Mutations in a helical minibinder against a DUF721 domain-containing protein

The starting design is a 76-residue minibinder that lays two helices against a DUF721 domain-containing protein. Every structure and binding outcome described here is computed, not measured.

Target: MNAHTSRQHLPLSLQEAAQASPVLAHLSELSRESQARLLAIRPILPAVLHPAVLAGPIEGRNWCLIVKNNAAAAKIRQLLPAFETRLRSQGLPVDSIRIKVQSPAN

Starting design: SPPVSLEELIREIRKFLRSFKKLEKKAKRLEKSKNPSEDDQVEVFQEFMELERKAKRVDKMREEYLEQLRRLLEGQ

Co-folded model of the target and the binder:
Amino acid sequence: MNAHTSRQHLPLSLQEAAQASPVLAHLSELSRESQARLLAIRPILPAVLHPAVLAGPIEGRNWCLIVKNNAAAAKIRQLLPAFETRLRSQGLPVDSIRIKVQSPAN
Amino acid sequence: SPPVSLEELIREIRKFLRSFKKLEKKAKRLEKSKNPSEDDQVEVFQEFMELERKAKRVDKMREEYLEQLRRLLEGQ
């Protein structure tokens, strides 16, 4: 018991250290879920738009896409029905996709 | 590519731990919020993804440092 406790409670890596925090472990789970959905729609996202789209928060089946500028956002809005269909076919359904345009704050 | 020094590795681990603590505090405050703004949710999410990228990068630096050390010891 003591040897297992000592070794198993010490993180072997910084990625494991992040998992030791419950709030960060939850964010890790949500990050994986969001990134899986972004990966799933990537084949139907025009390649020129790939650098402009980032995975955003997800809560249940309500997914946010972060988009770097308004021009990319306008194009992505036209694709949302196709994204929803693709996600359903991949076993990753969403009820909504919100687009949050990243502000060039500074 | 230049070899990874122990000093550089320790510096990067310390930077990661500072970012980790700051983000954990911010994320806990967001969980307690009754009506968190979308901007705050996006910010915390993006900061977490950056923290994750930093962790992977530093973990790779550690692996490279240990490999350098292993080669040096086996060369003796």

Both binder helices meet a helical region bearing target Leu14, Val23, Leu24 and Leu27. The second also reaches the strands around target Pro57, Ile66, Arg98 and Lys100. Residues belong to the binder unless marked as the target's. Each mutant is compared with the template, the best design so far.

(1) With Ala27→Glu and Glu52→Gln, the binder is predicted to grip the target about as well. Glu27 extends beyond target Val23 to target Leu24 and Leu27, while position 52 loses its hydrogen bond to target Ser28. These changes may offset each other, or both may matter little. The starting design remains the template.

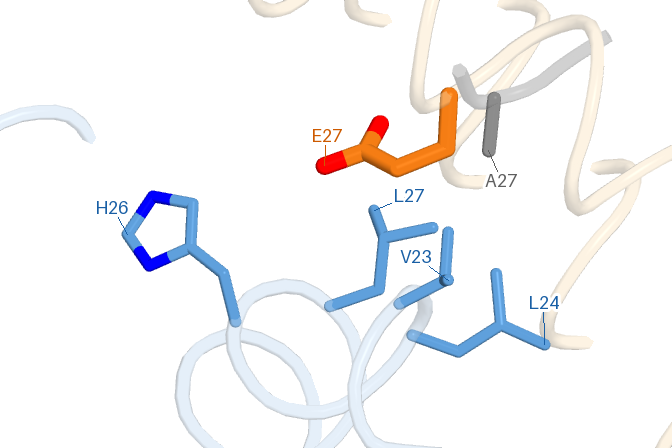
Ala27→Glu, with the old side chain gray, the new one orange, and target Val23, Leu24 and Leu27 blue. Throughout, dashed lines are the polar contacts of just the one model drawn; some don't hold up in repeat predictions, and the text doesn't count them.

(2) Ser19→Lys, Lys28→Glu and Arg53→Ala are computed to be inconsequential and are not kept. Positions 19 and 53 form no lasting contact before or after. Position 28 touches target Val23 with either charge, suggesting that this contact relies on the side chain's carbon stem.

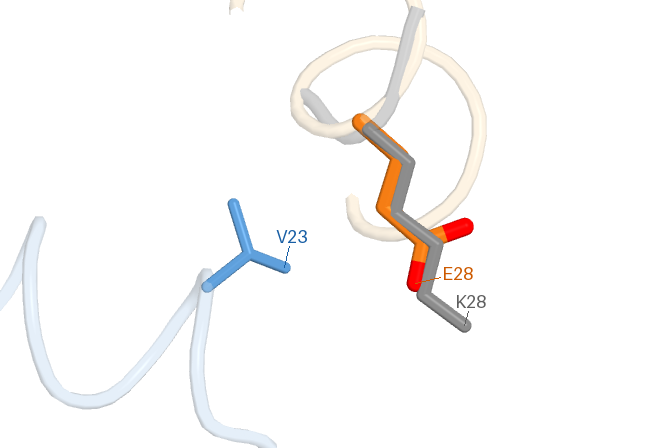
Lys28→Glu beside target Val23.

(3) Carrying Phe45→Val, Glu64→Lys and Leu72→Glu, the binder is expected to attach less firmly, so the template stands. Valine retains target Gly56 and Pro57 but loses the ring's contacts with target Leu30, Ser31 and Ser34. Positions 64 and 72 lie outside the interface, making that lost packing the likeliest cause.

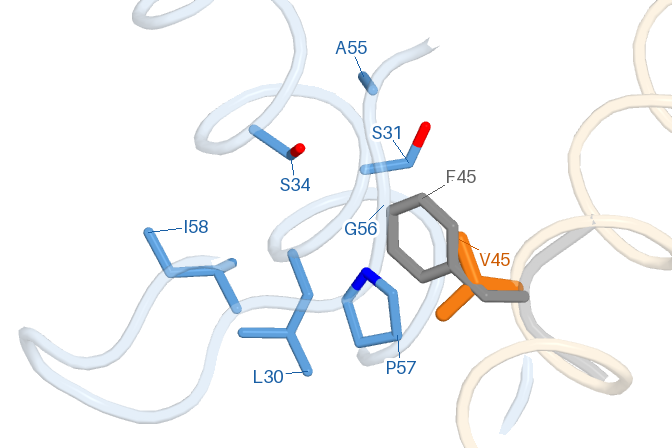
Phe45→Val among target Leu30, Ser31, Ser34, Gly56 and Pro57.

(4) Glu24→Met, Val42→Ile and Leu51→Ala would seem to leave predicted affinity far lower, and are discarded. Methionine gives up glutamate's hydrogen bond to target Ser21, and Ile42 trades target Ile66 for target Lys100. Ala51 and several other residues now meet target Leu14 while Phe16 leaves it, suggesting a shifted fit.

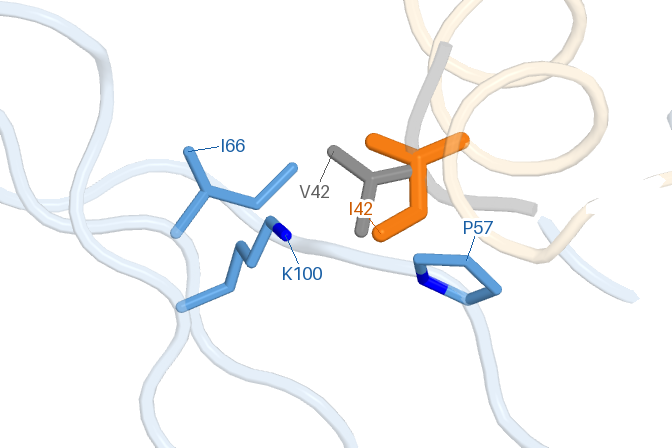
Val42→Ile with target Pro57, Ile66 and Lys100.

(5) The Glu38→Leu, Gln41→Arg mutant is modelled as an improved binder and becomes the template. On the second helix, position 38 exchanges a salt bridge with target Arg98 for packing against that residue and target Cys64. Gln41 only grazes target Pro57, whereas arginine rests on it and forms a salt bridge with target Glu59. Together these gains apparently outweigh placing Arg41 near the positive target Arg98.

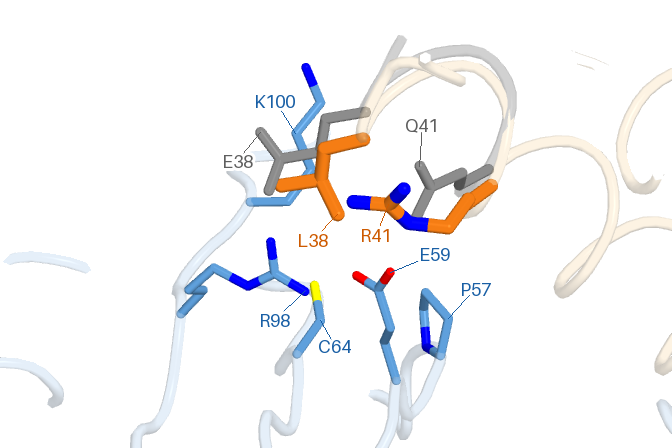
Glu38→Leu and Gln41→Arg with target Pro57, Glu59, Cys64 and Arg98.

(6) Predicted affinity for the Phe45→Val, Met49→Arg mutant goes down, and neither mutation is kept. Valine again falls short of target Ser31 and Ser34. Position 49 swaps contact with target Gln35 for a hydrogen bond to the backbone of target Ala55, which seems insufficient compensation.

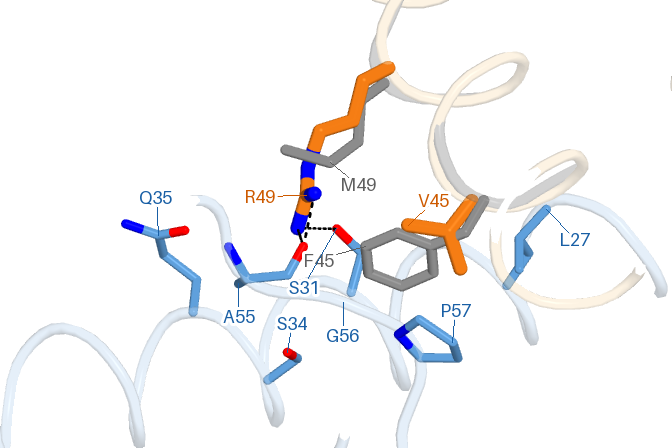
Phe45→Val and Met49→Arg with target Ser31, Ser34, Gln35 and Ala55.

(7) With Ile13→Arg and Gln46→Leu, the modelled grip is about the same, and the template stays. Arg13 reaches target Leu14, which the template's isoleucine does not consistently touch. Leucine lies against target Ile66 as glutamine does, so a more hydrophobic partner brings no evident advantage.

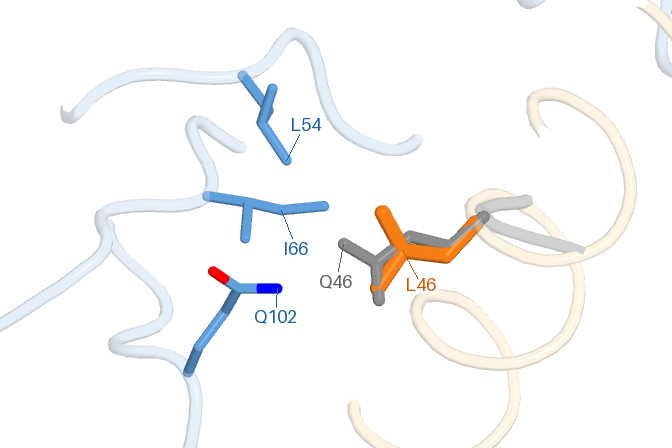
Gln46→Leu near target Leu54, Ile66 and Gln102.

(8) The computed verdict on Phe20→Trp with Leu38→Phe is neutral, and neither is adopted. Tryptophan retains target Ala18 and Leu24, and its ring NH adds a hydrogen bond to the backbone of target Ala17. Phe38 additionally reaches target Lys100. The extra contacts do not translate into a predicted gain.

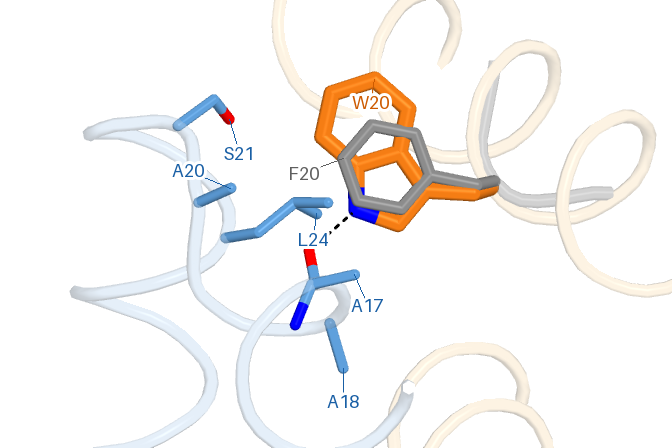
Phe20→Trp with target Ala17, Ala18, Ser21 and Leu24.

(9) Carrying Ile10→Leu, Ile13→Arg and Met49→Arg, the binder is predicted to attach with similar firmness, leaving the template unchanged. Leu10 brushes target His9 and Arg13 gains target Pro11 and Leu14, while position 49 loosens its contact with target Gln35. Arg49 thus appears tolerable, pointing to Val45 as the liability in mutant 6.

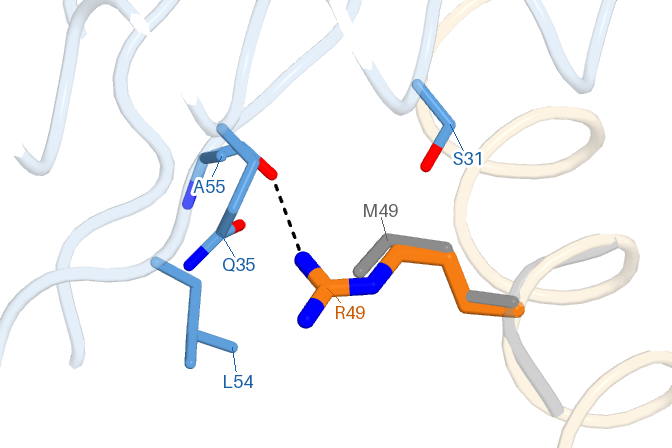
Met49→Arg near target Ser31, Gln35 and Ala55.

(10) Phe20→Lys and Phe48→Leu appear to leave computed affinity where it is, and are not retained. Position 20 keeps target Ala18 and exchanges target Leu24 for target Ala17. Leu48 loses target Ser31 but still covers target Leu24, Leu27 and Ser28. Neither aromatic ring seems essential.

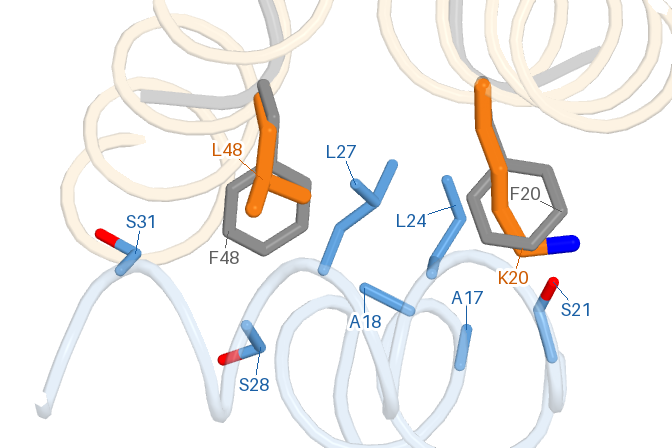
Phe48→Leu and Phe20→Lys with target Ala17, Ala18, Leu24, Leu27 and Ser28.

(11) The Leu38→Phe, Glu52→Arg mutant is modelled as a weaker binder and is set aside. Phe38 again adds target Lys100, and Arg52 turns a glancing contact with target Ser31 into a hydrogen bond. Because Phe38 is tolerated in mutant 8, suspicion falls on Arg52, although the contacts do not explain the loss.

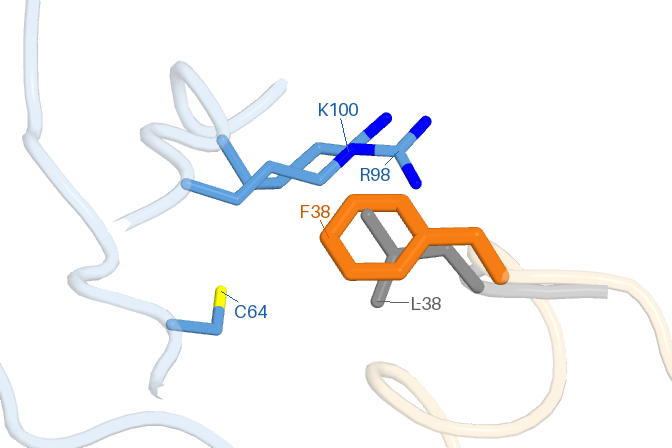
Leu38→Phe with target Cys64, Arg98 and Lys100.

(12) Predicted affinity for the Leu51→Val, Lys56→Leu, Asp59→Asn mutant falls sharply, so the template stands. Asp59 hydrogen-bonds to the backbone of target Leu14 and Gln15, at a helix start where exposed NH groups generally suit a negative charge. Neutral asparagine loses these bonds, plausibly a major cost. Positions 51 and 56 also disengage, from target Leu24 and Gln15 respectively.

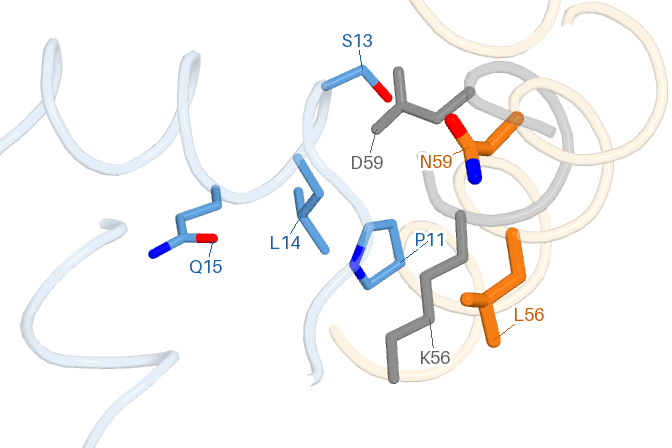
Asp59→Asn and Lys56→Leu near target Ser13, Leu14 and Gln15.

(13) With Lys28→Leu, Asp39→Glu and Val44→Phe, the predicted grip is far worse, and all are dropped. Leu28 still meets target Val23, Glu39 preserves the salt bridge to target Lys100, and Phe44 stays on target Leu27. However, Leu23 and Ala27 lose target Leu24 and Val23, so the bulky ring may wedge the helices apart.

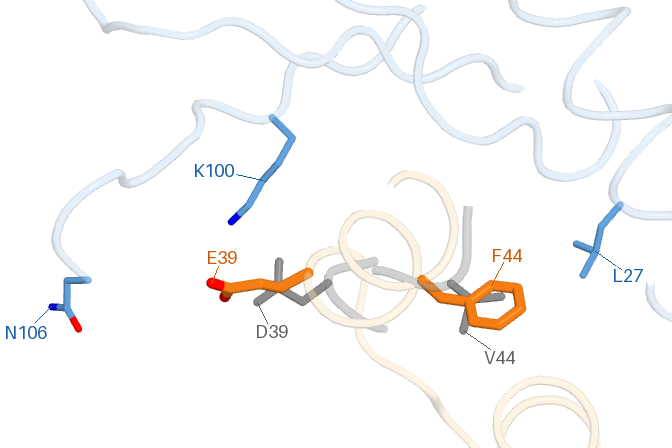
Asp39→Glu and Val44→Phe with target Leu27 and Lys100.

(14) Glu31→Met, Leu38→Ile and Val44→Tyr are together computed to be strongly detrimental and are not kept. Met31 strengthens a marginal contact with target Val23, while Ile38 loses target Cys64. Tyr44 remains against target Leu27, but a second large decline with a ring here suggests limited room, though neither mutant isolates it.

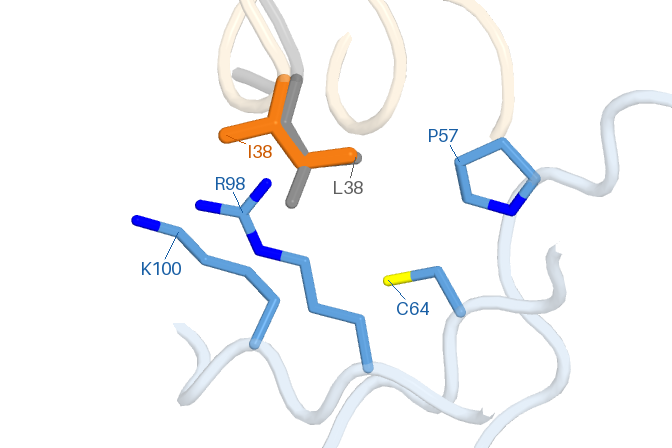
Leu38→Ile near target Cys64 and Arg98.

(15) Carrying Arg41→Val and Asp59→Glu, the binder is expected to attach less firmly, and the template is retained. Valine touches target Pro57 but cannot form the salt bridge to target Glu59. At binder position 59, glutamate preserves the charge yet loses the backbone bonds to target Leu14 and Gln15, implying that length matters too.

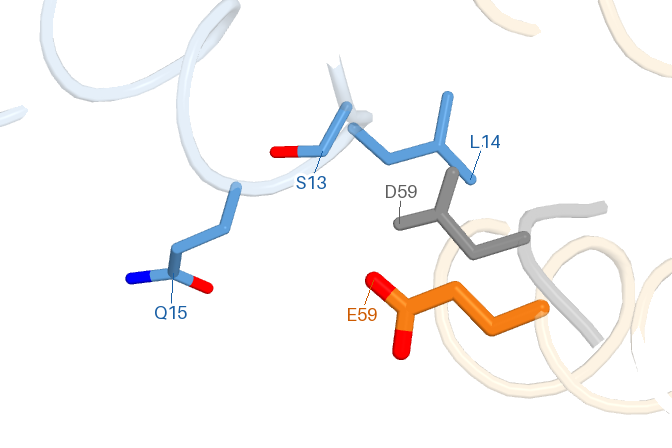
Asp59→Glu beside target Ser13, Leu14 and Gln15.

(16) Phe16→Trp, Phe20→Lys and Phe45→Leu would seem to leave predicted affinity higher, and this mutant becomes the template. On the first helix, the larger Trp16 spreads from target Leu14 onto target Ala17 and Ala18, while Lys20 retains only target Leu24. Leu45 loses target Ser34 but, unlike valine, still reaches target Ser31. Tryptophan's broader cover is a plausible source of the gain, though it is not tested alone.

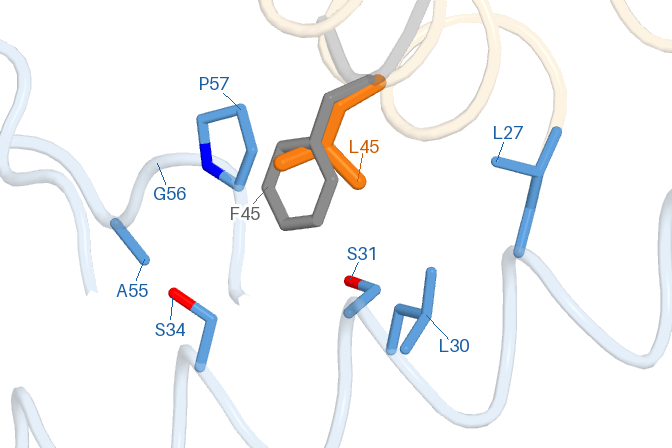
Phe45→Leu among target Ser31, Ser34, Gly56 and Pro57.

(17) The Glu24→Asn, Glu52→Leu, Ala55→Arg mutant is modelled as a severely compromised binder and is discarded. The shorter Asn24 keeps the hydrogen bond to target Ser21 but loses target Val23 and Leu24, and position 52 loses its faint contacts. Arg55 leaves target Gln15 and may crowd target Leu14, as Trp16 also loses target Ala17 and Ala18.

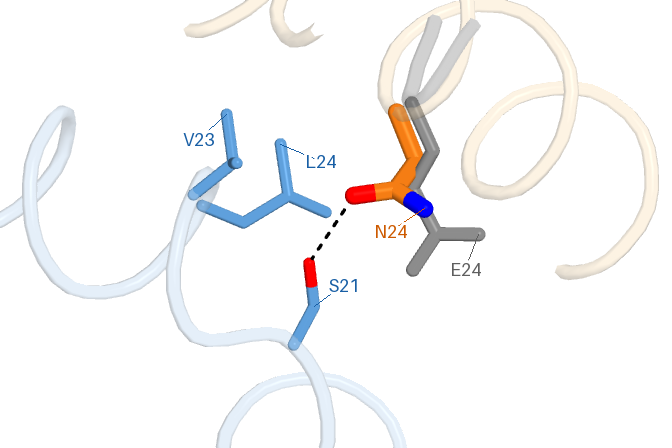
Glu24→Asn with target Ser21, Val23 and Leu24.

(18) Predicted affinity for the Leu23→Ile, Arg41→Ala, Leu51→Ala mutant goes down, so the template stays. Ile23 maintains contact with target Leu24, whereas position 51 loses its light touch there. Ala41 still meets target Pro57 but forfeits the salt bridge to target Glu59, the most evident candidate for the decline.

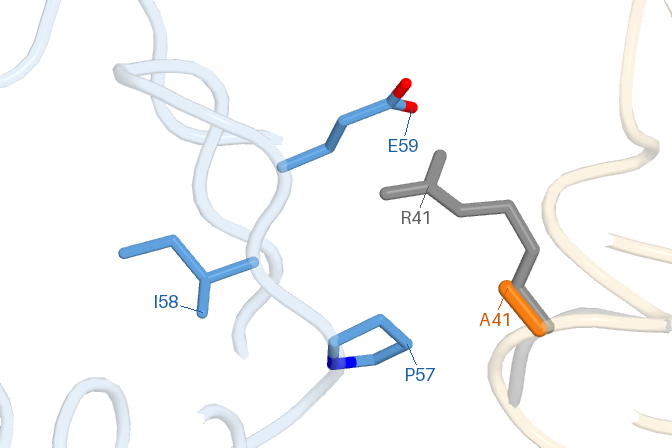
Arg41→Ala near target Pro57 and Glu59.

(19) With Lys20→Thr and Arg41→His, the binder is predicted to grip far worse, and neither mutation is adopted. Threonine keeps the contact with target Leu24. Histidine, shorter and mostly uncharged, replaces the salt bridge to target Glu59 with a hydrogen bond. This fits a preference for arginine, though the contacts do not explain so large a drop.

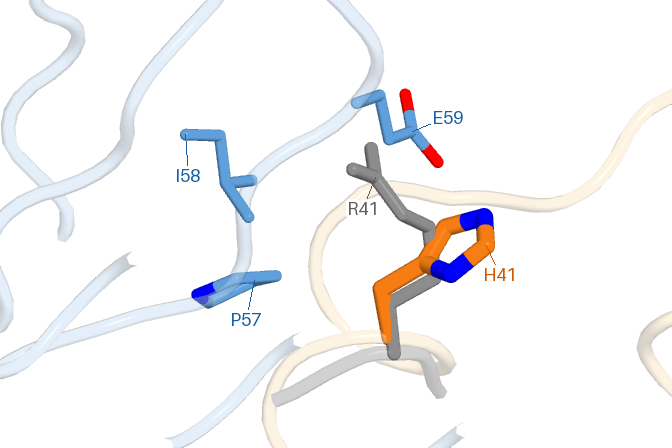
Arg41→His near target Pro57 and Glu59.

The best design is mutant 16, which carries Phe16→Trp, Phe20→Lys, Glu38→Leu, Gln41→Arg and Phe45→Leu. It is predicted to bind far better than the starting design, and its interface is modelled with confidence.

Final design: SPPVSLEELIREIRKWLRSKKKLEKKAKRLEKSKNPSLDDRVEVLQEFMELERKAKRVDKMREEYLEQLRRLLEGQ

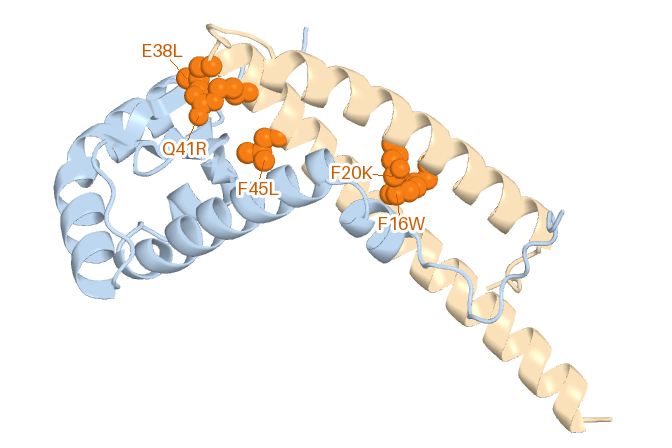
The final complex, with the target pale blue, the binder pale orange and the mutated side chains as orange spheres.

Along the target's helices, the predictions favor hydrophobic cover: tryptophan at 16 over target Leu14, Ala17 and Ala18, and leucine or phenylalanine at 45 and 48. Two acids accompany it, Asp59 at the backbone of target Leu14 and Gln15, and Glu24 at target Ser21. At the strands, they favor Leu38 against target Cys64 and Arg41 paired with target Glu59, while Asp39 pairs with target Lys100. Positions 13, 20 and 46 appear more permissive.

The predictions disfavor aromatic rings in place of Val44, valine at 45, arginine at 52 or 55, smaller residues in place of Leu51, and the tested replacements of Glu24, Arg41 and Asp59. Since every mutant combines mutations, these preferences are inferences, firmest where several mutants agree.